# Substitutions in a nanobody against an actinomycete NTF2 family protein

The target was a nuclear transport factor 2 (NTF2) family protein from Actinomycetes, and the sequence used may represent a single domain. The site took in a helical surface (Val22, Lys26 and residues from Asp50 to Thr59), the strand residues Lys42 and Trp44, and loops bearing Pro63, His64 and Pro94.

Target sequence: MGVSEVHTLGRRFAHALADKDVPQLKQLLATDVDFRGLTPMKFWEAQDQDATIEIMLGTWFAPHENIDAILELNENDAVEDTAHVSYRFAITTPDGPHTAEQQAYYRTAGEQISYLRILCSGFRPVVD

Starting nanobody: EVQLVESGGGLVQAGGSLRLSCVASGITIGGKALAWYRQPPGNERDWVATIARNAIFYADSVKGRFTVSRDNAKNTLYLQMNSLEPEDTATYYCWDLLRQIWGQGTLVTVSS

Predicted structure:
């Protein structure tokens, strides 16, 4: 029997977000997750997993915007109880290709993310 | 059990209007992300509009002609379609983000 690769909650979250995998996001986020996000010029907050998913996939990476690939995925060492994951997405929008990068800090309760803070670069057009 | 049921489709002449309804059961739709899609005959399903907690989005092809709204008391999502064109002929579906479910669709035929 081989050793299965173990992914952190941060890496699993990044992949679930990129795939817009709502069932997986519901497994990864605590039902009462304390969420805050900062996008250019706007602050976002939610106190449960449903509202958090609605922000991330209903507004940030909305149905008309497709995440085509994870261009980068990084994790720094945790600072005490606070872990980190960062990722950069290739995104197709109606206005053409874009990239977006997010820096996420999170805390864990059990096997779930209970505290989540995301800073987003915004969608940046890919130009030649 | 979550269900979405569209209605209001039909035959209309170009330049006309229709109002589609999507009645939800098993969830409350207030503050939730829902979308309208349409599938023209022989083509793939295309995104039309999204209503989310803090934003409303429209495809360029319908912007200014279609309006999405919801009535929380009736748990119903609406699509008001004005200045209809033959290219709007399609089966229209509502879709719920959080449950990843589709309605059965309602056919809109726009004659020239």
């Amino acid at each position: 029997m081989g050793v299965s690769e173990v992914h952190t909650l941060g890496r699993r979250f990044a992949h679930a977000l990129a795939d817009k995998d709502v069932p997986q996001l519901k497994q990864l986020l605590a039902t009462d997750v304390d969420f805050r996000g900062l996008t250019p010029m706007k602050f976002w907050e939610a106190q449960d997993q449903d509202a958090t998913i609605e922000i991330m996939l209903g507004t940030w990476f909305a149905p008309h915007e497709n995440i085509d690939a994870i261009l980068e995925l990084n994790e720094n060492d945790a600072v005490e109880d606070t872990a980190h994951v960062s990722y950069r997405f290739a995104i197709t929008t109606p206005d053409g290709p874009h990239t977006a990068e997010q820096q996420a800090y999170y805390r864990t309760a059990g096997e779930q993310i209970s505290y989540l803070r995301i800073l987003c670069s915004g969608f940046r057009p890919v130009v030649d | 059990e979550v269900q979405l049921v569209e209605s209001g489709g039909g035959l209309v002449q170009a330049g006309g209007s229709l109002r589609l309804s999507c009645v939800a059961s098993g969830i409350t739709i207030g503050g939730k992300a829902l979308a309208w899609y349409r599938q023209p005959p022989g083509n793939e399903r295309d995104w039309v509009a999204t209503i989310a907690r803090n934003a409303i989005f429209y495809a360029d092809s319908v912007k200014g002609r279609f309006t999405v709204s919801r009535d929380n008391a009736k748990n119903t999502l609406y699509l008001q379609m004005n200045s209809l064109e033959p290219e709007d002929t399609a089966t229209y579906y509502c879709w719920d983000l959080l449950r990843q479910i589709w309605g059965q669709g309602t056919l809109v035929t726009v004659s020239s």

All structures and binding effects described here were computed, and none was measured experimentally. Numbering runs sequentially along each chain, without an antibody scheme. Each variant was built from and compared with the working design, meaning the best one up to that point.

## 1. Binder positions 33 and 53

Alanine 33 to methionine in CDR1 was combined with arginine 53 to lysine in CDR2. The backbone of Ala33 had hydrogen-bonded to target Glu54, while Arg53 only grazed target Ala51 and Ile55.

The variant ranked worse. Met33 kept the backbone bond and reached target Gly58 and Pro63, but Lys53 found no stable partner, and binder Thr50 and Trp95 both lost contact with Pro63. The long methionine may have displaced its neighbours, though the lysine could also have contributed.

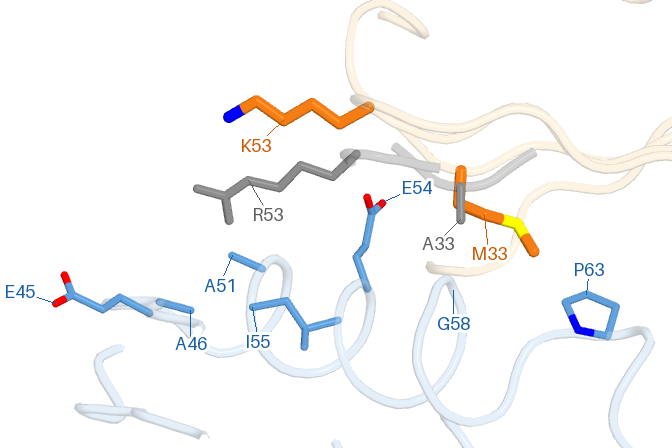
Alanine 33 to methionine and arginine 53 to lysine near target Ala51, Glu54, Gly58 and Pro63, with old side chains gray, new ones orange and target residues blue. The close-ups each come from a single predicted structure, whose polar contacts are dashed; the discussion ignores those that don't recur across predictions.

## 2. Binder positions 52 and 98

This variant changed alanine 52 to lysine in CDR2 and leucine 98 to arginine in CDR3. Ala52 had lightly brushed target Gly58 and Thr59. Leu98 had rested against target Asp50 and Ile53, with its backbone hydrogen-bonded to Lys26.

It was a far poorer predicted binder and could not be placed reliably on the target. Either long, positively charged side chain may have been hard to accommodate.

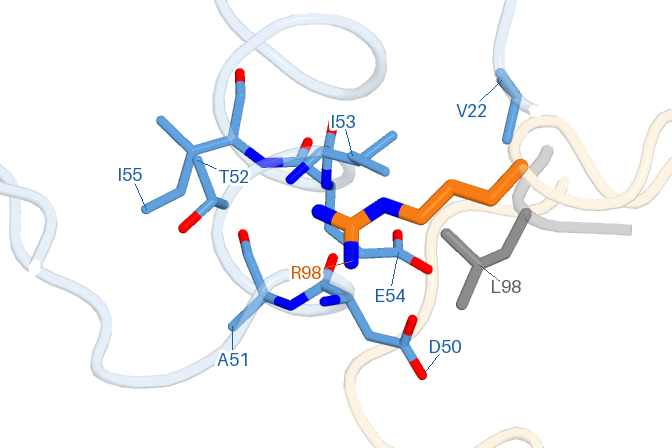
Leucine 98 to arginine near target Asp50, Ile53 and Glu54, with the variant overlaid on the earlier design's pose.

## 3. Binder positions 97 and 98

Leucine 97 to phenylalanine accompanied leucine 98 to threonine. These adjacent CDR3 leucines had covered a stretch of target helix, Leu97 at Glu54 and Leu57, and Leu98 at Asp50 and Ile53.

The pair was predicted to be strongly deleterious, leaving the binding geometry uncertain. A bulky ring beside a short polar residue probably matched the helix less well than the leucines had.

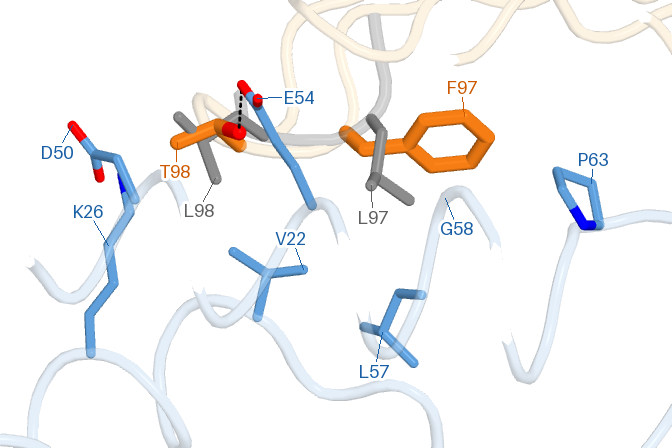
Leucine 97 to phenylalanine and leucine 98 to threonine near target Lys26, Asp50, Glu54 and Leu57.

## 4. Binder positions 50 and 98

The substitutions were threonine 50 to glycine in CDR2 and leucine 98 to proline. Thr50 had touched target Pro63, and Leu98 had supplied both helix packing and the backbone bond to target Lys26.

This design ranked far worse, and no dependable complex emerged. Glycine has no side chain to offer Pro63, and proline restricts the backbone, so either could have undermined the fit.

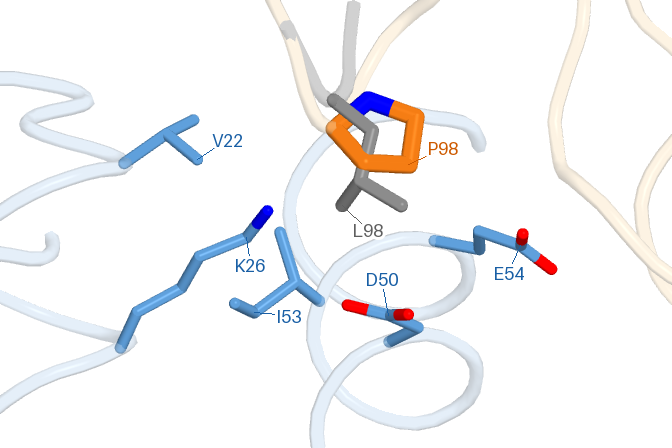
Leucine 98 to proline near target Lys26, Asp50 and Ile53.

## 5. Binder positions 97 and 99

Leucine 97 to isoleucine was paired with arginine 99 to glutamine in CDR3. Leu97 had lain against target Glu54 and Leu57, and Arg99 had sat near the similarly charged target Lys26.

The result was a poorer predicted binder. Ile97 contacted target Pro63 instead, and Gln99 made no lasting contact. Binder Trp95 lost Pro63, and Leu98 lost its bond to Lys26. A shift in CDR3 seemed to outweigh any relief from charge repulsion.

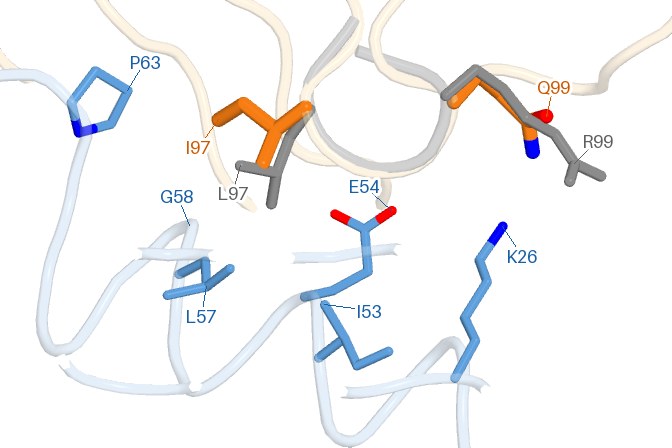
Leucine 97 to isoleucine and arginine 99 to glutamine near target Lys26, Leu57 and Pro63.

## 6. Binder positions 57 and 98

Phenylalanine 57 to tyrosine in CDR2 came with leucine 98 to aspartate. Phe57 had leaned on target Ala62 and His64, and Leu98 on target Asp50 and Ile53.

The ranking was much worse, with no trustworthy placement. Aspartate would have put a negative charge near target Asp50 and Glu54, a plausible cause, although the tyrosine was not tested separately.

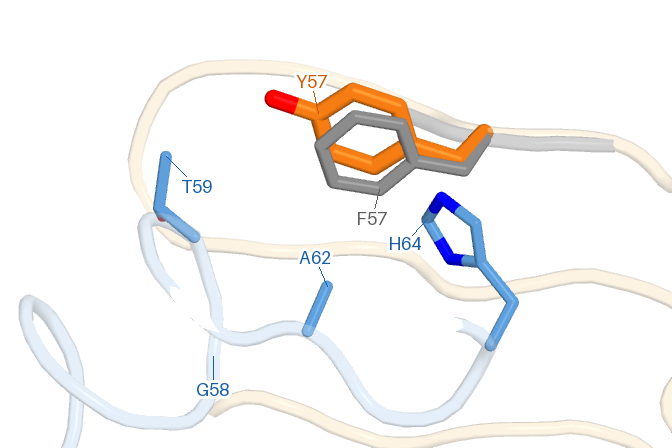
Phenylalanine 57 to tyrosine near target Ala62 and His64, with the variant superimposed on the earlier design's pose.

## 7. Binder positions 54 and 57

CDR2 received asparagine 54 to arginine and phenylalanine 57 to leucine. Asn54 had touched target Trp44, and Phe57 had touched target Ala62 and His64.

These substitutions were predicted to be highly deleterious, and the nanobody's position became uncertain. Arginine may have been repelled by target Lys42 near Trp44, but the leucine could have shared responsibility.

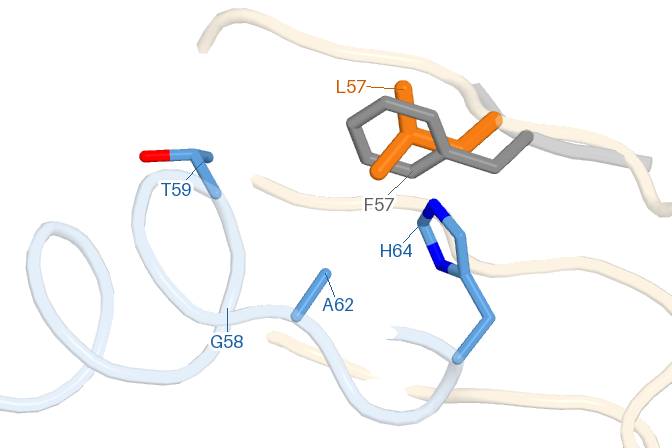
Phenylalanine 57 to leucine near target Thr59, Ala62 and His64.

## 8. Binder position 54

The sole substitution was asparagine 54 to glutamate, at the CDR2 residue that had rested on target Trp44.

The variant ranked better and became the working design. Binder Glu54 formed a salt bridge with target Lys42, and binder Asp60 no longer sat close to the similarly charged target Asp95. Charge pairing was the likely source of the gain, consistent with the earlier result for arginine here.

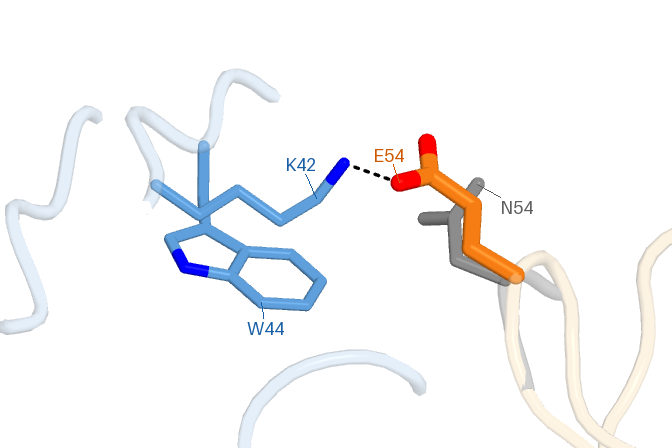
Asparagine 54 to glutamate beside target Lys42 and Trp44.

## 9. Binder positions 53 and 99

Arginine 53 to leucine and arginine 99 to valine were made together. Arg53 had barely reached target Ala51, and Arg99 still lay near target Lys26.

This was a poorer predicted binder. Neither new residue engaged the target consistently, and binder Phe57 lost a contact it had gained with target Thr59. The contacts did little to explain the decline.

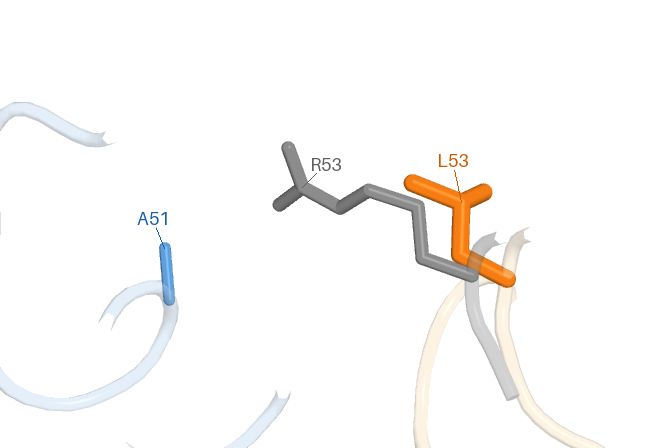
Arginine 53 to leucine near target Ala51.

## 10. Binder positions 53 and 57

Arginine 53 to alanine was combined with phenylalanine 57 to aspartate. Arg53 had only skimmed target Ala51, whereas Phe57 spanned target Thr59, Ala62 and His64.

The combination ranked worse. Ala53 had no regular partner, and Asp57 retained only His64. The cost could have come from reduced packing, removal of the arginine, or both.

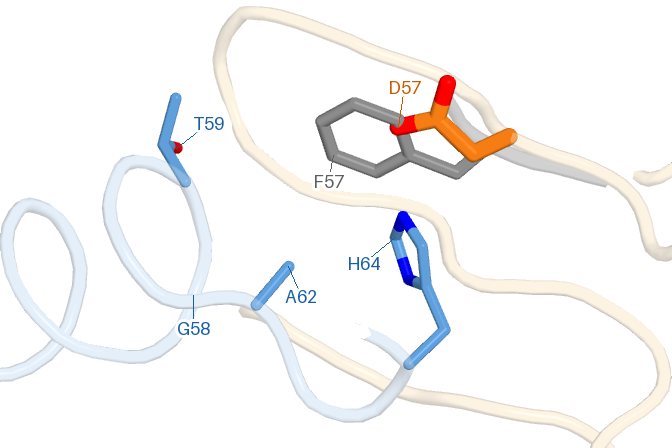
Phenylalanine 57 to aspartate near target Thr59, Ala62 and His64.

## 11. Binder position 100

Glutamine 100 to serine was tested alone. This CDR3 glutamine had lain against target Val22.

The substitution was predicted to be deleterious. Ser100 made no persistent contact, which suggested that the side chain was too short to reach Val22.

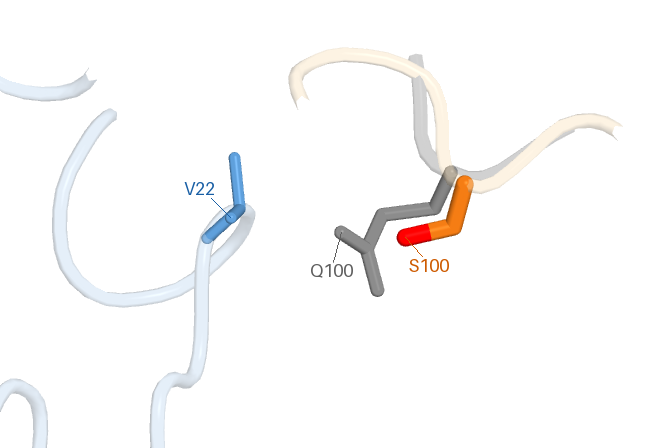
Glutamine 100 to serine beside target Val22.

## 12. Binder positions 97 and 98

This variant carried leucine 97 to alanine and leucine 98 to phenylalanine. In the working design, Leu97 touched target Leu57, while Leu98 touched target Asp50, Ile53 and Glu54 and bonded to Lys26.

It ranked far worse and yielded no reliable binding arrangement. Both positions stayed hydrophobic, so the helix appeared to require a particular shape as well as a nonpolar surface.

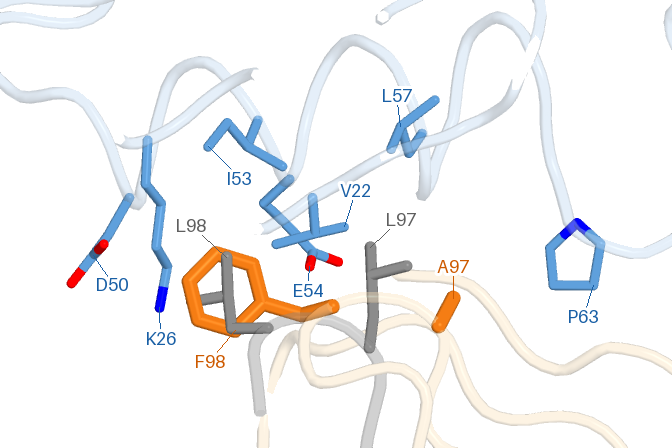
Leucine 97 to alanine and leucine 98 to phenylalanine near target Asp50, Ile53, Glu54 and Leu57.

## 13. Binder position 52

Alanine 52 to leucine was the only substitution. Ala52 had sat against target Gly58.

The variant was a much poorer predicted binder. Leu52 contacted target Glu54 instead. Binder Glu54 lost its salt bridge to Lys42, binder Phe57 left Ala62, and binder Asp60 again approached target Asp95, although binder Arg99 moved away from Lys26. The bulky nonpolar group probably fitted badly against Gly58 and shifted the nanobody.

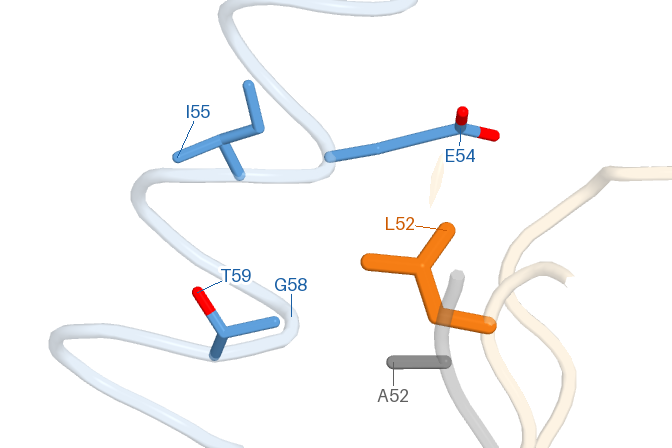
Alanine 52 to leucine near target Glu54, Gly58 and Thr59.

## 14. Binder positions 52 and 57

Alanine 52 to asparagine accompanied phenylalanine 57 to aspartate. Ala52 had contacted target Gly58, and Phe57 had covered target Thr59, Ala62 and His64.

The pair was predicted to be beneficial, and both joined binder Glu54 in the working design. Asn52 hydrogen-bonded to the backbone of Gly58 and packed against Gly58 and Thr59, while Asp57 kept only His64. Binder Ala33 now touched Gly58, and binder Thr50 gained packing and a hydrogen bond with His64.

Glycine leaves its backbone accessible, which may have suited an amide where the similarly sized leucine had fared badly. Asp57 had also appeared in variant 10, which ranked worse, so its effect may have depended on its neighbours. Neither substitution was tested alone.

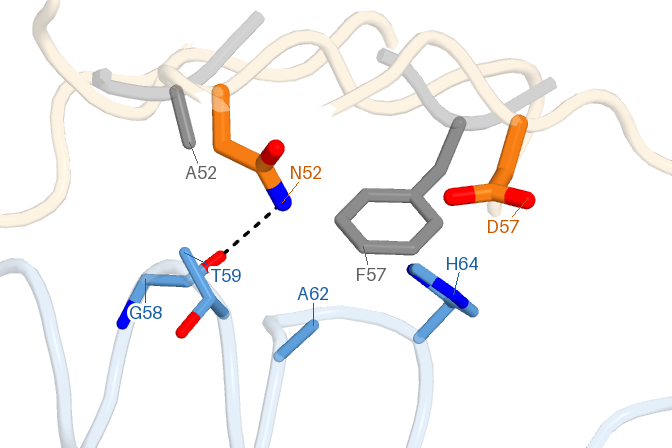
Alanine 52 to asparagine and phenylalanine 57 to aspartate near target Gly58, Thr59 and His64.

## 15. Binder positions 33 and 35

CDR1 received alanine 33 to threonine and alanine 35 to valine. Ala33 had touched target Gly58 and bonded through its backbone to target Glu54. Ala35 had no consistent contact.

The variant was a better predicted binder, and both substitutions were carried forward. Thr33 kept those contacts, added a side-chain hydrogen bond to target Glu54 and reached Pro63, which Val35 also touched. Binder Thr50 gave up Pro63, and binder Asn52 and Arg53 lost contact with target Thr59. Short branched side chains seemed to fill this space better than methionine had at position 33, though the credit could not be divided between them.

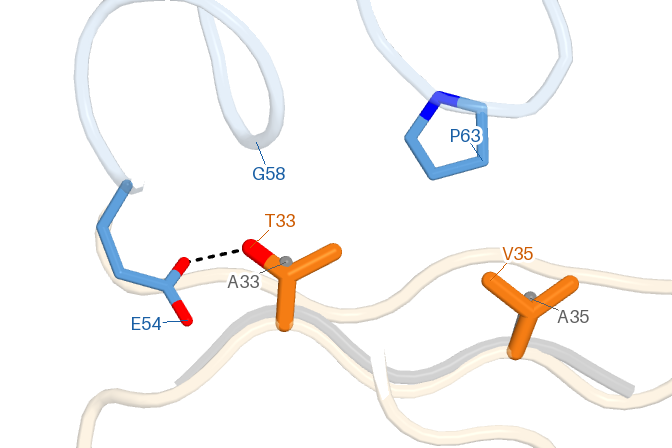
Alanine 33 to threonine and alanine 35 to valine near target Glu54, Gly58 and Pro63.

## 16. Binder positions 52 and 57

Asparagine 52 to lysine was paired with aspartate 57 to phenylalanine. Asn52 had packed against target Gly58 and bonded to its backbone, and Asp57 had touched target His64.

The variant ranked far worse. Lys52 contacted only target Thr59, and Phe57 only His64. Binder Glu54 lost its salt bridge to Lys42, along with packing on Trp44 and Thr59. Since earlier working designs had held that bridge with Phe57 present, lysine was the likelier source of disruption.

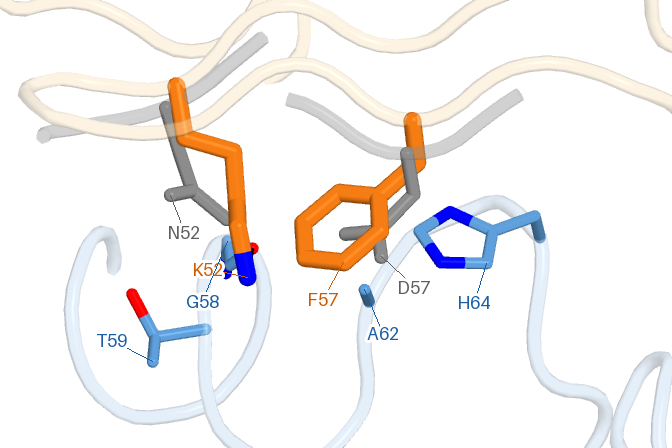
Asparagine 52 to lysine and aspartate 57 to phenylalanine near target Gly58, Thr59 and His64.

## The resulting design

Variant 15 was the best overall. It ranked far better than the starting nanobody and had a confidently predicted interface. It carried alanine 33 to threonine, alanine 35 to valine, alanine 52 to asparagine, asparagine 54 to glutamate and phenylalanine 57 to aspartate.

Final sequence: EVQLVESGGGLVQAGGSLRLSCVASGITIGGKTLVWYRQPPGNERDWVATINREAIDYADSVKGRFTVSRDNAKNTLYLQMNSLEPEDTATYYCWDLLRQIWGQGTLVTVSS

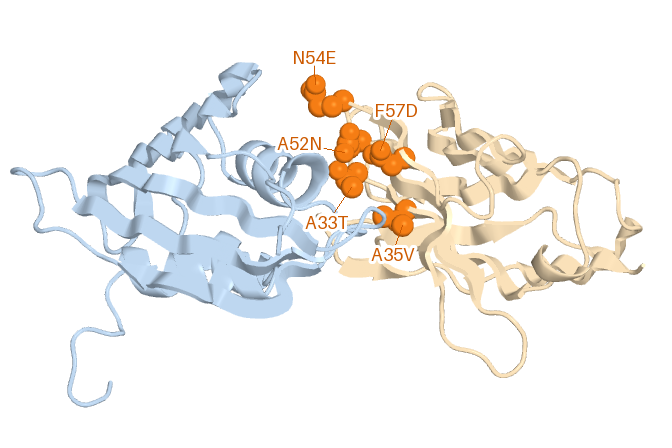
The whole final complex, with the target pale blue, the binder pale orange and side chains that differ from the start shown as orange spheres.

## What the predictions favored for this target

In CDR3, the predictions favored keeping Leu97 and Leu98 against the target helix at Ile53 and Leu57, with the Leu98 backbone bonded to target Lys26. Every variant replacing Leu98 ranked far worse, though each carried a second substitution. Position 100 appeared to need enough length, as in glutamine, to reach target Val22.

In CDR2, they favored an acidic residue at position 54 to pair with target Lys42, and a compact hydrogen-bond donor such as asparagine at position 52 for the backbone of target Gly58. Aspartate at position 57 was supported only alongside Asn52. Binder Thr50 and framework Trp47 completed the contacts around target His64.

In CDR1, they favored the short branched pair Thr33 and Val35, with the threonine bonding to target Glu54 and both joining binder Trp95 around target Pro63.

The predictions argued against leucine or lysine at binder position 52 and, less firmly, against methionine at 33, arginine at 54 and reshaping position 97. Variants replacing binder Arg53 or Arg99 also ranked worse, always with another substitution present, so a marginal contact or a nearby like charge was not enough to mark a residue as dispensable.